Q: The target is a bacterial BRO-N domain-containing protein: MSNLSVVHQQEVLGRSFKVYGTVDEPLFLAKDVAEWIGHTNLTVMMRMVEEEDKVLNNVSTLGGEQISTFITEDGIYEVLMQSRKPIAKQWKKEVKKILKNIRLNGGHVQIDREEES

The starting binder is a nanobody, numbered sequentially along its chain: QVQLVESGGGMVQPGGSLRLSCAASGFSFSRMWMSWVRRAPGKGPEWVSTINISGGSTSYADSVKGRFTISRDNAKNTLYLQMNSLKPEDTALYYCATVVLIRDTFGKHWGQGTQVTVSS

Computed backbone of the complex, before any changes:
Amino acid sequence: MSNLSVVHQQEVLGRSFKVYGTVDEPLFLAKDVAEWIGHTNLTVMMRMVEEEDKVLNNVSTLGGEQISTFITEDGIYEVLMQSRKPIAKQWKKEVKKILKNIRLNGGHVQIDREEES
Amino acid sequence: QVQLVESGGGMVQPGGSLRLSCAASGFSFSRMWMSWVRRAPGKGPEWVSTINISGGSTSYADSVKGRFTISRDNAKNTLYLQMNSLKPEDTALYYCATVVLIRDTFGKHWGQGTQVTVSS
Repeated sequence: MSNLSVVHQQEVLGRSFKVYGTVDEPLFLAKDVAEWIGHTNLTVMMRMVEEEDKVLNNVSTLGGEQISTFITEDGIYEVLMQSRKPIAKQWKKEVKKILKNIRLNGGHVQIDREEES
Repeated sequence: QVQLVESGGGMVQPGGSLRLSCAASGFSFSRMWMSWVRRAPGKGPEWVSTINISGGSTSYADSVKGRFTISRDNAKNTLYLQMNSLKPEDTALYYCATVVLIRDTFGKHWGQGTQVTVSS
């Protein structure tokens, strides 16, 4: 089993939506993000992602293990916000909704620090 | 100039230990997820381990889980791999990696690495 597990999977806008990593540090396979918005050139799309939001890890496929590039949560919002593809705005809305729901149903909500002090 | 320089490899007997180091320069190391990748003779690259920016989250290939430990010292811009209970199949050229280096050569530039040889 790959060490980078799928922690959530569902169909979104006709595409497979897979969240890797953990609820607190979700990671997204770069080629999946490109497919979501119909971006034909992965290298060009990845120029929208800051270097600190790019992660190397392993993904298990039917053909075996592969080293792949993953994008952090901040990185995918940057791609979806900068993209001029019409579907990107819908994807941004769906991803925000899904990740919020995963956190609320499976984790703790952090309280604002200003409220504490 | 982005640079990653690996060291600490050598020859050991099965069951031995080695600690690899990776000195980073030319970029904001403390803001980057870092990985170890290895390449055995005649084989393509194999992912070994990944660590997040703080060191609080780590992941390992199944073949090394429980034997290898990735760590980082952000104050020294250094990445580490502690390798225990080494096996002959761990023999490989080991590289530290970040996406920045891969980008410059269309995704396949790994540098020189450090050689680990495990033989009886």

A: All structures and binding outcomes here are computed predictions, not measurements.

Q: The first mutant is S28T, in the binder's CDR1, where the serine has no steady contact with the target. What happens?

A: Predicted binding is greatly improved, and this becomes the current lead. T28 makes no steady contact either, but in CDR3, L101 now packs against target R47 and F106 against target T69. The branched threonine may influence how the loops sit, though its contacts don't explain the gain.

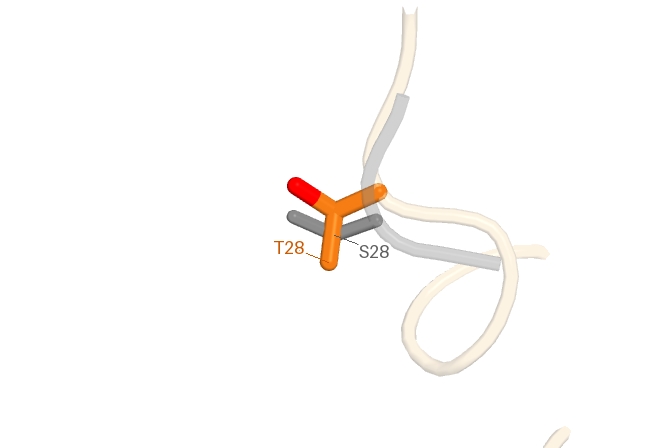
S28T, with the old side chain gray and the new one orange; target residues, blue in close-ups, are too distant to appear here. In every panel, a dashed line is a polar contact in that particular model; a bond that most other predictions lack is treated as absent in the text.

Q: Binder M32, also in CDR1, rests against target E51. What does M32R do?

A: Predicted binding is essentially unchanged, so the swap isn't kept. The arginine still lies against E51 and adds a salt bridge to it. The cost of drawing both charges away from water may offset their attraction.

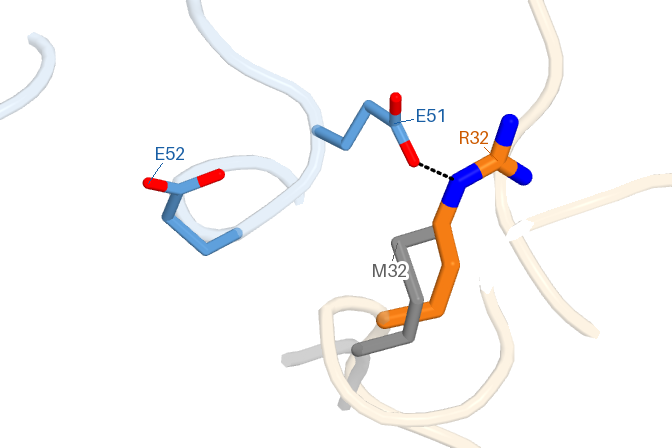
M32R beside target E51 and E52.

Q: Its neighbour W33 touches target L27, V55 and T72. How about W33H?

A: The modelled interaction gets much weaker. Histidine keeps the V55 contact and hydrogen-bonds to the backbone of target E52, but loses L27 and T72, while framework P45 leaves target I67. The smaller, more polar ring probably covers too little of this largely nonpolar patch.

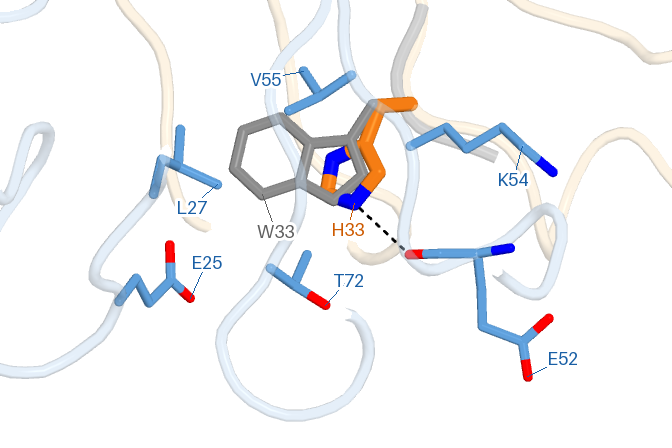
W33H with target L27, E52, V55 and T72.

Q: T50 in CDR2 hydrogen-bonds to the backbone of target L56, and V99 in CDR3 sits against target K54, L56 and T69. What comes of T50V/V99Y?

A: It is predicted to bind far more weakly, with no reliable placement on the target. Valine lacks the hydroxyl for that hydrogen bond, and tyrosine may crowd the target's strands. Either swap could be responsible.

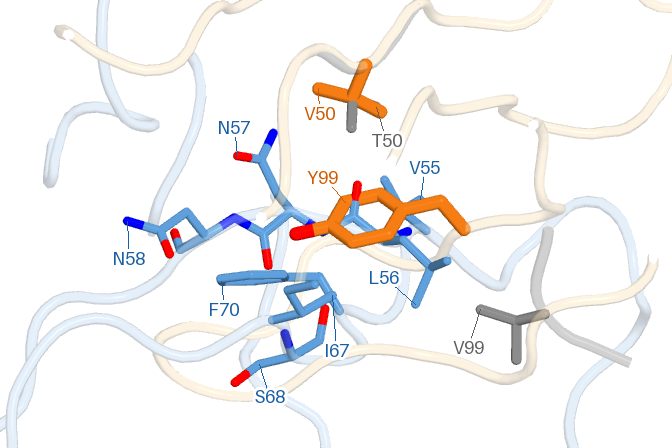
T50V/V99Y laid onto the current lead's pose, near target V55, L56, N57 and I67.

Q: K108 in CDR3 lies against target L56 and I67. What about K108L?

A: Predicted binding is sharply reduced, and the binder's position becomes uncertain. Leucine might seem to suit two hydrophobic partners, but its branched shape may fit less well than lysine's flexible chain. There are no dependable contacts to settle the question.

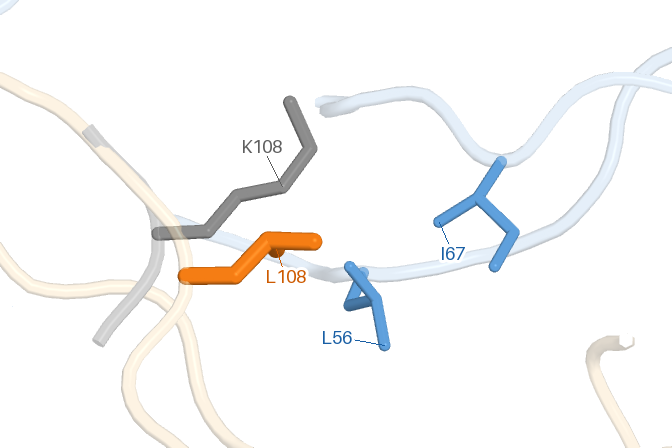
K108L beside target L56 and I67.

Q: D104, in the same loop, only grazes target T43 and R47. How does D104P fare?

A: The swap is predicted to impair binding severely, leaving no well-defined complex. Since the aspartate makes so little contact, the likelier cause is loop shape: proline restricts the backbone and removes its amide hydrogen.

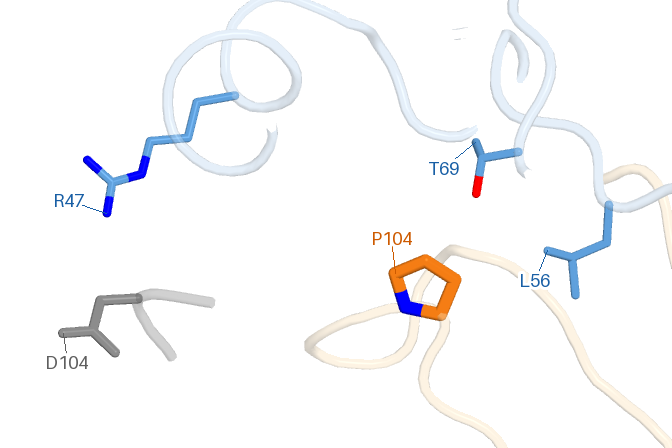
D104P laid onto the current lead's pose, with target R47, L56 and T69.

Q: V99I/F106N alters the binder's valine on target K54, L56 and T69, and its phenylalanine on target L42, T43, M46 and T69. What is the result?

A: The modelled interaction becomes far weaker, and no trustworthy arrangement emerges. Asparagine probably cannot replace an aromatic ring spanning the target's helix and strand, though isoleucine's extra carbon may also contribute.

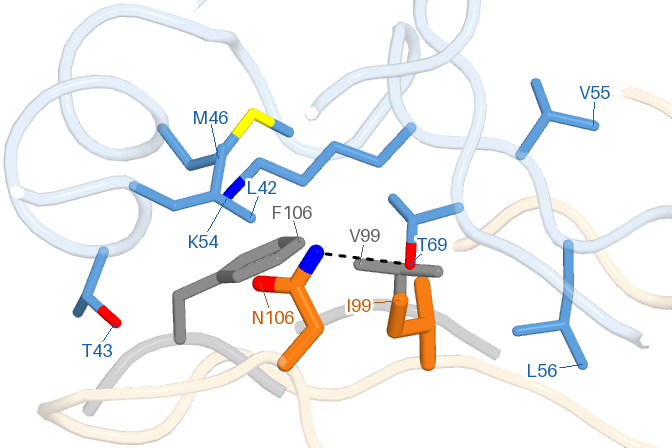
V99I/F106N with target L42, T43, M46, K54, L56 and T69.

Q: And W33R/T50I? The binder's tryptophan covers target L27, V55 and T72, and its threonine bonds to the backbone of target L56.

A: Predicted binding is greatly reduced, with no clear docking position. One swap brings charge to a mostly nonpolar patch and the other removes a hydrogen-bonding hydroxyl. Both plausibly hurt, but their shares can't be separated.

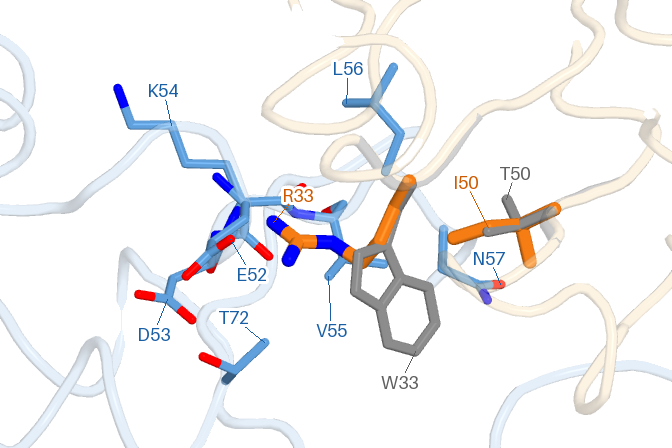
W33R/T50I laid onto the current lead's pose, near target E52, V55, L56 and T72.

Q: In V99L/T105S, the binder's valine meets target K54, L56 and T69, while its threonine just brushes target T43. What follows?

A: This mutant is predicted to bind more weakly. L99 keeps those partners and adds target V55, while S105 has no steady contact. Binder F106 gains target K54, but binder P45 loses target I67. The longer leucine may nudge the binder out of position, although the serine could matter too.

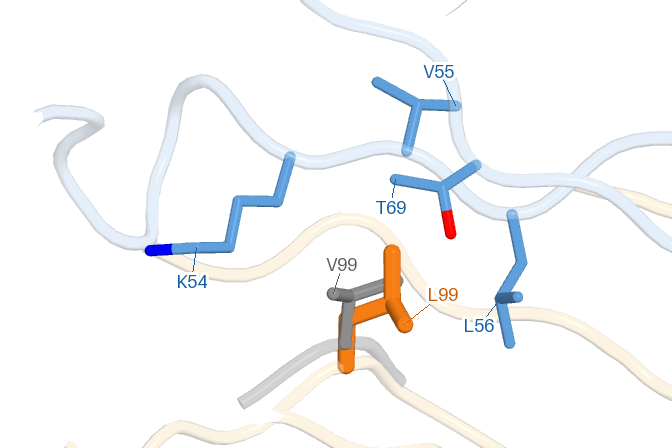
V99L among target K54, V55, L56 and T69.

Q: N52 in CDR2 hydrogen-bonds to target E25. What if it changes along with that same valine, in N52R/V99A?

A: The modelled interaction gets much weaker. R52 forms a salt bridge with target E25, but A99 reaches only target L56, and binder S35 loses its hydrogen bond to the L56 backbone. Lost packing may outweigh the new charge pair, or the arginine may itself fit poorly.

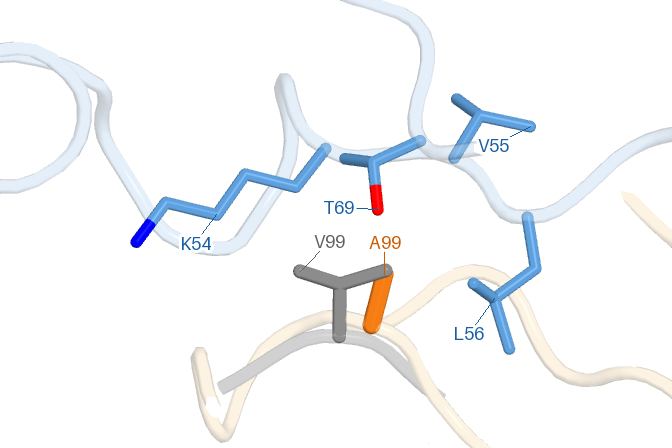
V99A with target K54, V55, L56 and T69.

Q: In CDR3, L101 leans on target R47, and K108 on target L56 and I67. What does L101V/K108P give?

A: It is predicted to bind more tightly, so both swaps join S28T in the current lead. V101 contacts target M46, R47 and K54, and P108 keeps L56. Binder R31 gains a salt bridge to target E51, and binder R103 a backbone hydrogen bond to target R47. The compact valine may settle closer while proline steadies the loop, but neither can be credited alone.

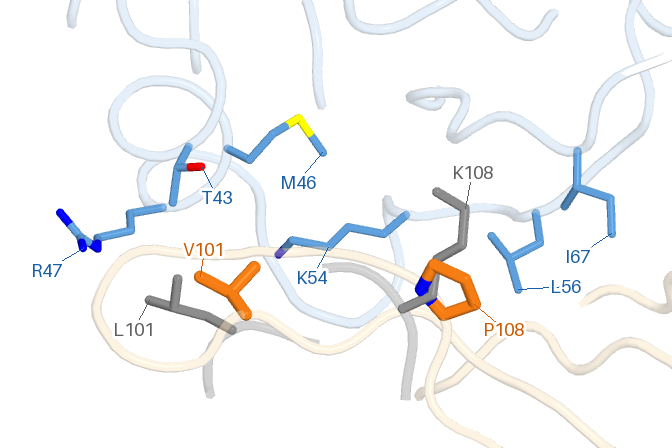
L101V/K108P with target M46, R47, K54, L56 and I67.

Q: Binder T105 skims target T43, and binder F106 lies across target L42, T43, M46 and T69. How does T105Q/F106D compare?

A: Predicted binding is reduced by a wide margin. Q105 has no steady partner, and D106 keeps only T43 while forming a salt bridge with target R47. The bonds just gained by binder R31 and R103 disappear. A charge pair is probably a poor substitute for the ring's hydrophobic packing, though the glutamine's part is unresolved.

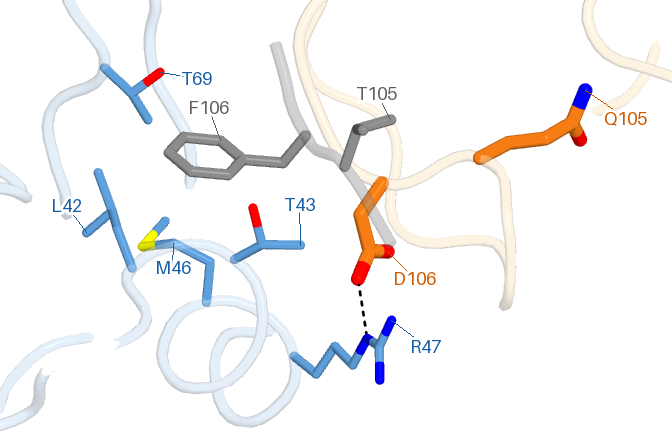
T105Q/F106D near target L42, T43, M46, R47 and T69.

Q: What about M32R/I102T? The binder's methionine touches target E51, and its isoleucine has no lasting contact.

A: Predicted binding is improved, and the current lead takes both swaps. R32 packs and forms a salt bridge with E51, while binder R31 loses its own bridge there. T102 lightly touches target T43 and R47. M32R alone made little difference earlier, so the gain may come from the more polar threonine, or from arginine in its new context.

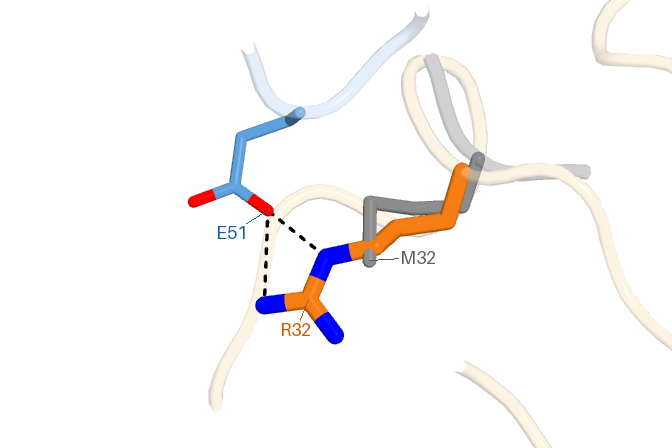
M32R beside target E51.

Q: Binder V99 now nestles against target K54, V55, L56 and T69, and binder D104 hardly reaches target T43. What does V99W/D104T do?

A: The pair is predicted to impair binding greatly. W99 trades V55 for target M46 and hydrogen-bonds to T69, while T104 makes no steady contact. Binder V101, R103 and F106 lose their links to target M46, R47 and L42, respectively. The bulky ring may displace its neighbours, or losing the aspartate may reshape the loop.

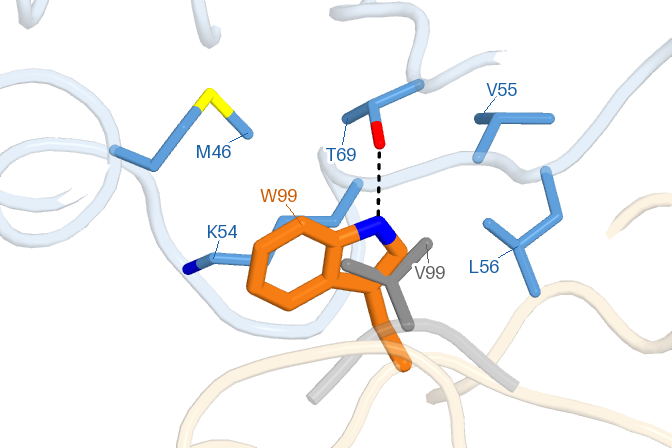
V99W among target M46, K54, V55, L56 and T69.

Q: How does V99L/T105S behave on this lead, with the valine on those same strands and binder T105 grazing target T43?

A: Again the modelled interaction gets weaker. L99 contacts target K54, L56 and T69 but loses V55, and S105 still grazes T43. The repeat suggests a site sized for valine, although the two swaps are never separated.

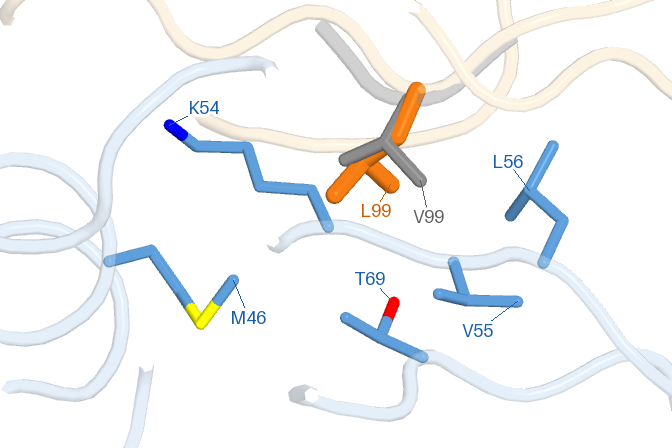
V99L with target M46, K54, V55, L56 and T69.

Q: S35 in CDR1 makes faint contact with target L56, and S57 in CDR2 hydrogen-bonds to target E25. What happens with S35V/S57K?

A: Predicted binding is reduced. V35 packs against L56, K57 rests on E25 with no hydrogen bond or salt bridge, and binder P45 loses target I67. Lysine may be too long to pair its charge here, or the valine may shift the neighbouring framework.

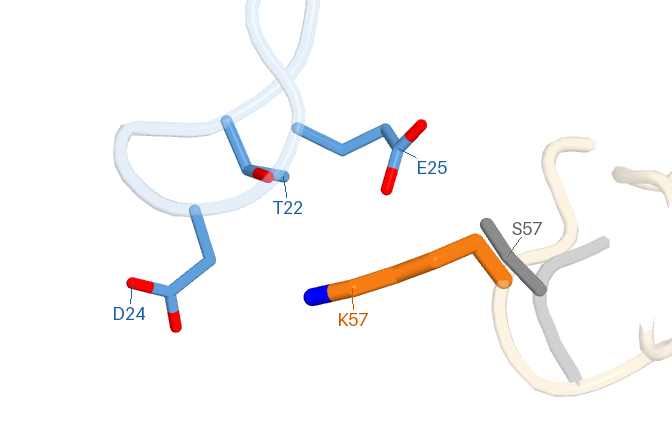
S57K near target T22, D24 and E25.

Q: Binder R31 forms salt bridges with target E50 and E52, plus a backbone-to-backbone hydrogen bond with E52. Binder W33 covers target E25, L27, V55 and T72 and also bonds to the E52 backbone. What about R31Y/W33F?

A: That mutant is predicted to bind more weakly. Y31 keeps only the backbone bond. F33 touches E52, V55 and T72, but loses E25, L27 and the hydrogen bond. Both the missing charge beside an acidic loop and the smaller ring could contribute.

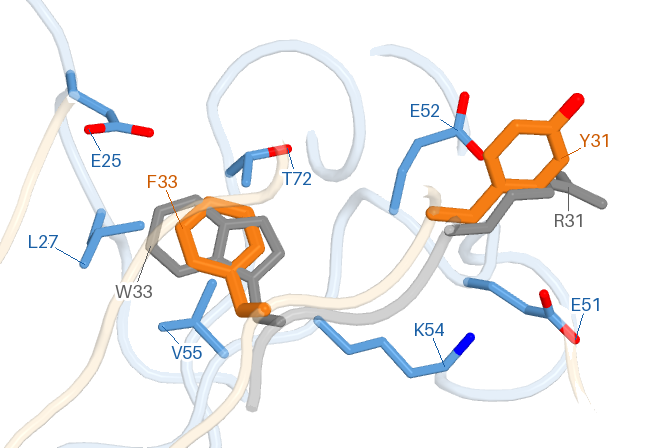
R31Y/W33F with target E25, L27, E52, V55 and T72.

Q: Binder N52 now only brushes target E25. What does N52Y do?

A: It is predicted to impair binding. The tyrosine finds no steady partner, and binder W33 loses its contact with E25, perhaps because the added ring disturbs it.

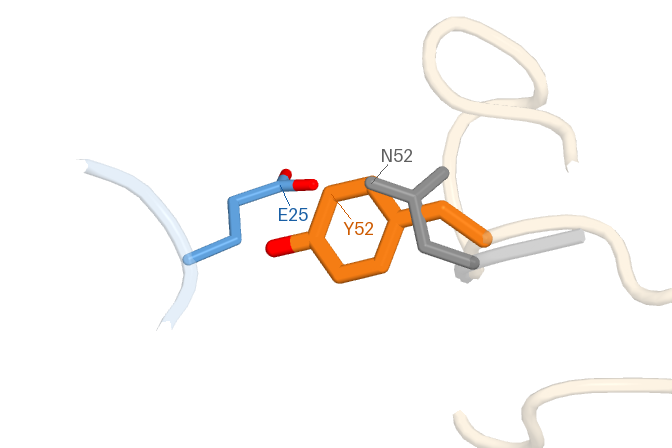
N52Y beside target E25.

Q: Which design comes out best overall?

A: The one carrying S28T/M32R/L101V/I102T/K108P, predicted to bind far more tightly than the start, with a confidently modelled interface: QVQLVESGGGMVQPGGSLRLSCAASGFTFSRRWMSWVRRAPGKGPEWVSTINISGGSTSYADSVKGRFTISRDNAKNTLYLQMNSLKPEDTALYYCATVVVTRDTFGPHWGQGTQVTVSS

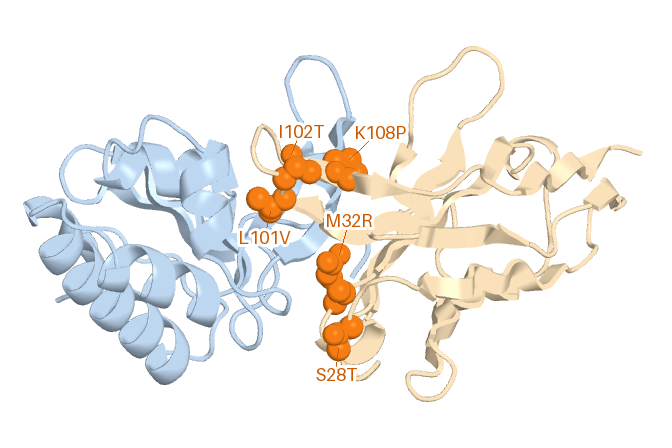
The final complex, with the target pale blue, the binder pale orange and side chains that differ from the start as orange spheres.

Q: So what does this target want from a binder?

A: The predictions favor hydrophobic packing on its strands and helix, with positive charge at its acidic E50–E52 loop. In CDR1, that means arginines at 31 and 32 facing the loop, and tryptophan at 33 over target L27, V55 and T72. In CDR3, it means compact valines at 99 and 101, phenylalanine at 106 against the helix, and proline at 108 beside target L56. Binder V37, P45 and W47 gather around target I67, while small hydroxyl side chains at 50, 57 and 59 hydrogen-bond to target L56, E25 and N57. Threonine is favored at 28 despite making no steady contact.

The predictions argue against histidine at 33, tyrosine at 52, proline at 104 and leucine at 108. Every mutant that resizes binder V99, makes position 106 polar or removes the T50 hydroxyl also fares worse, though each carries a second swap. A new salt bridge is not expected to make up for lost packing.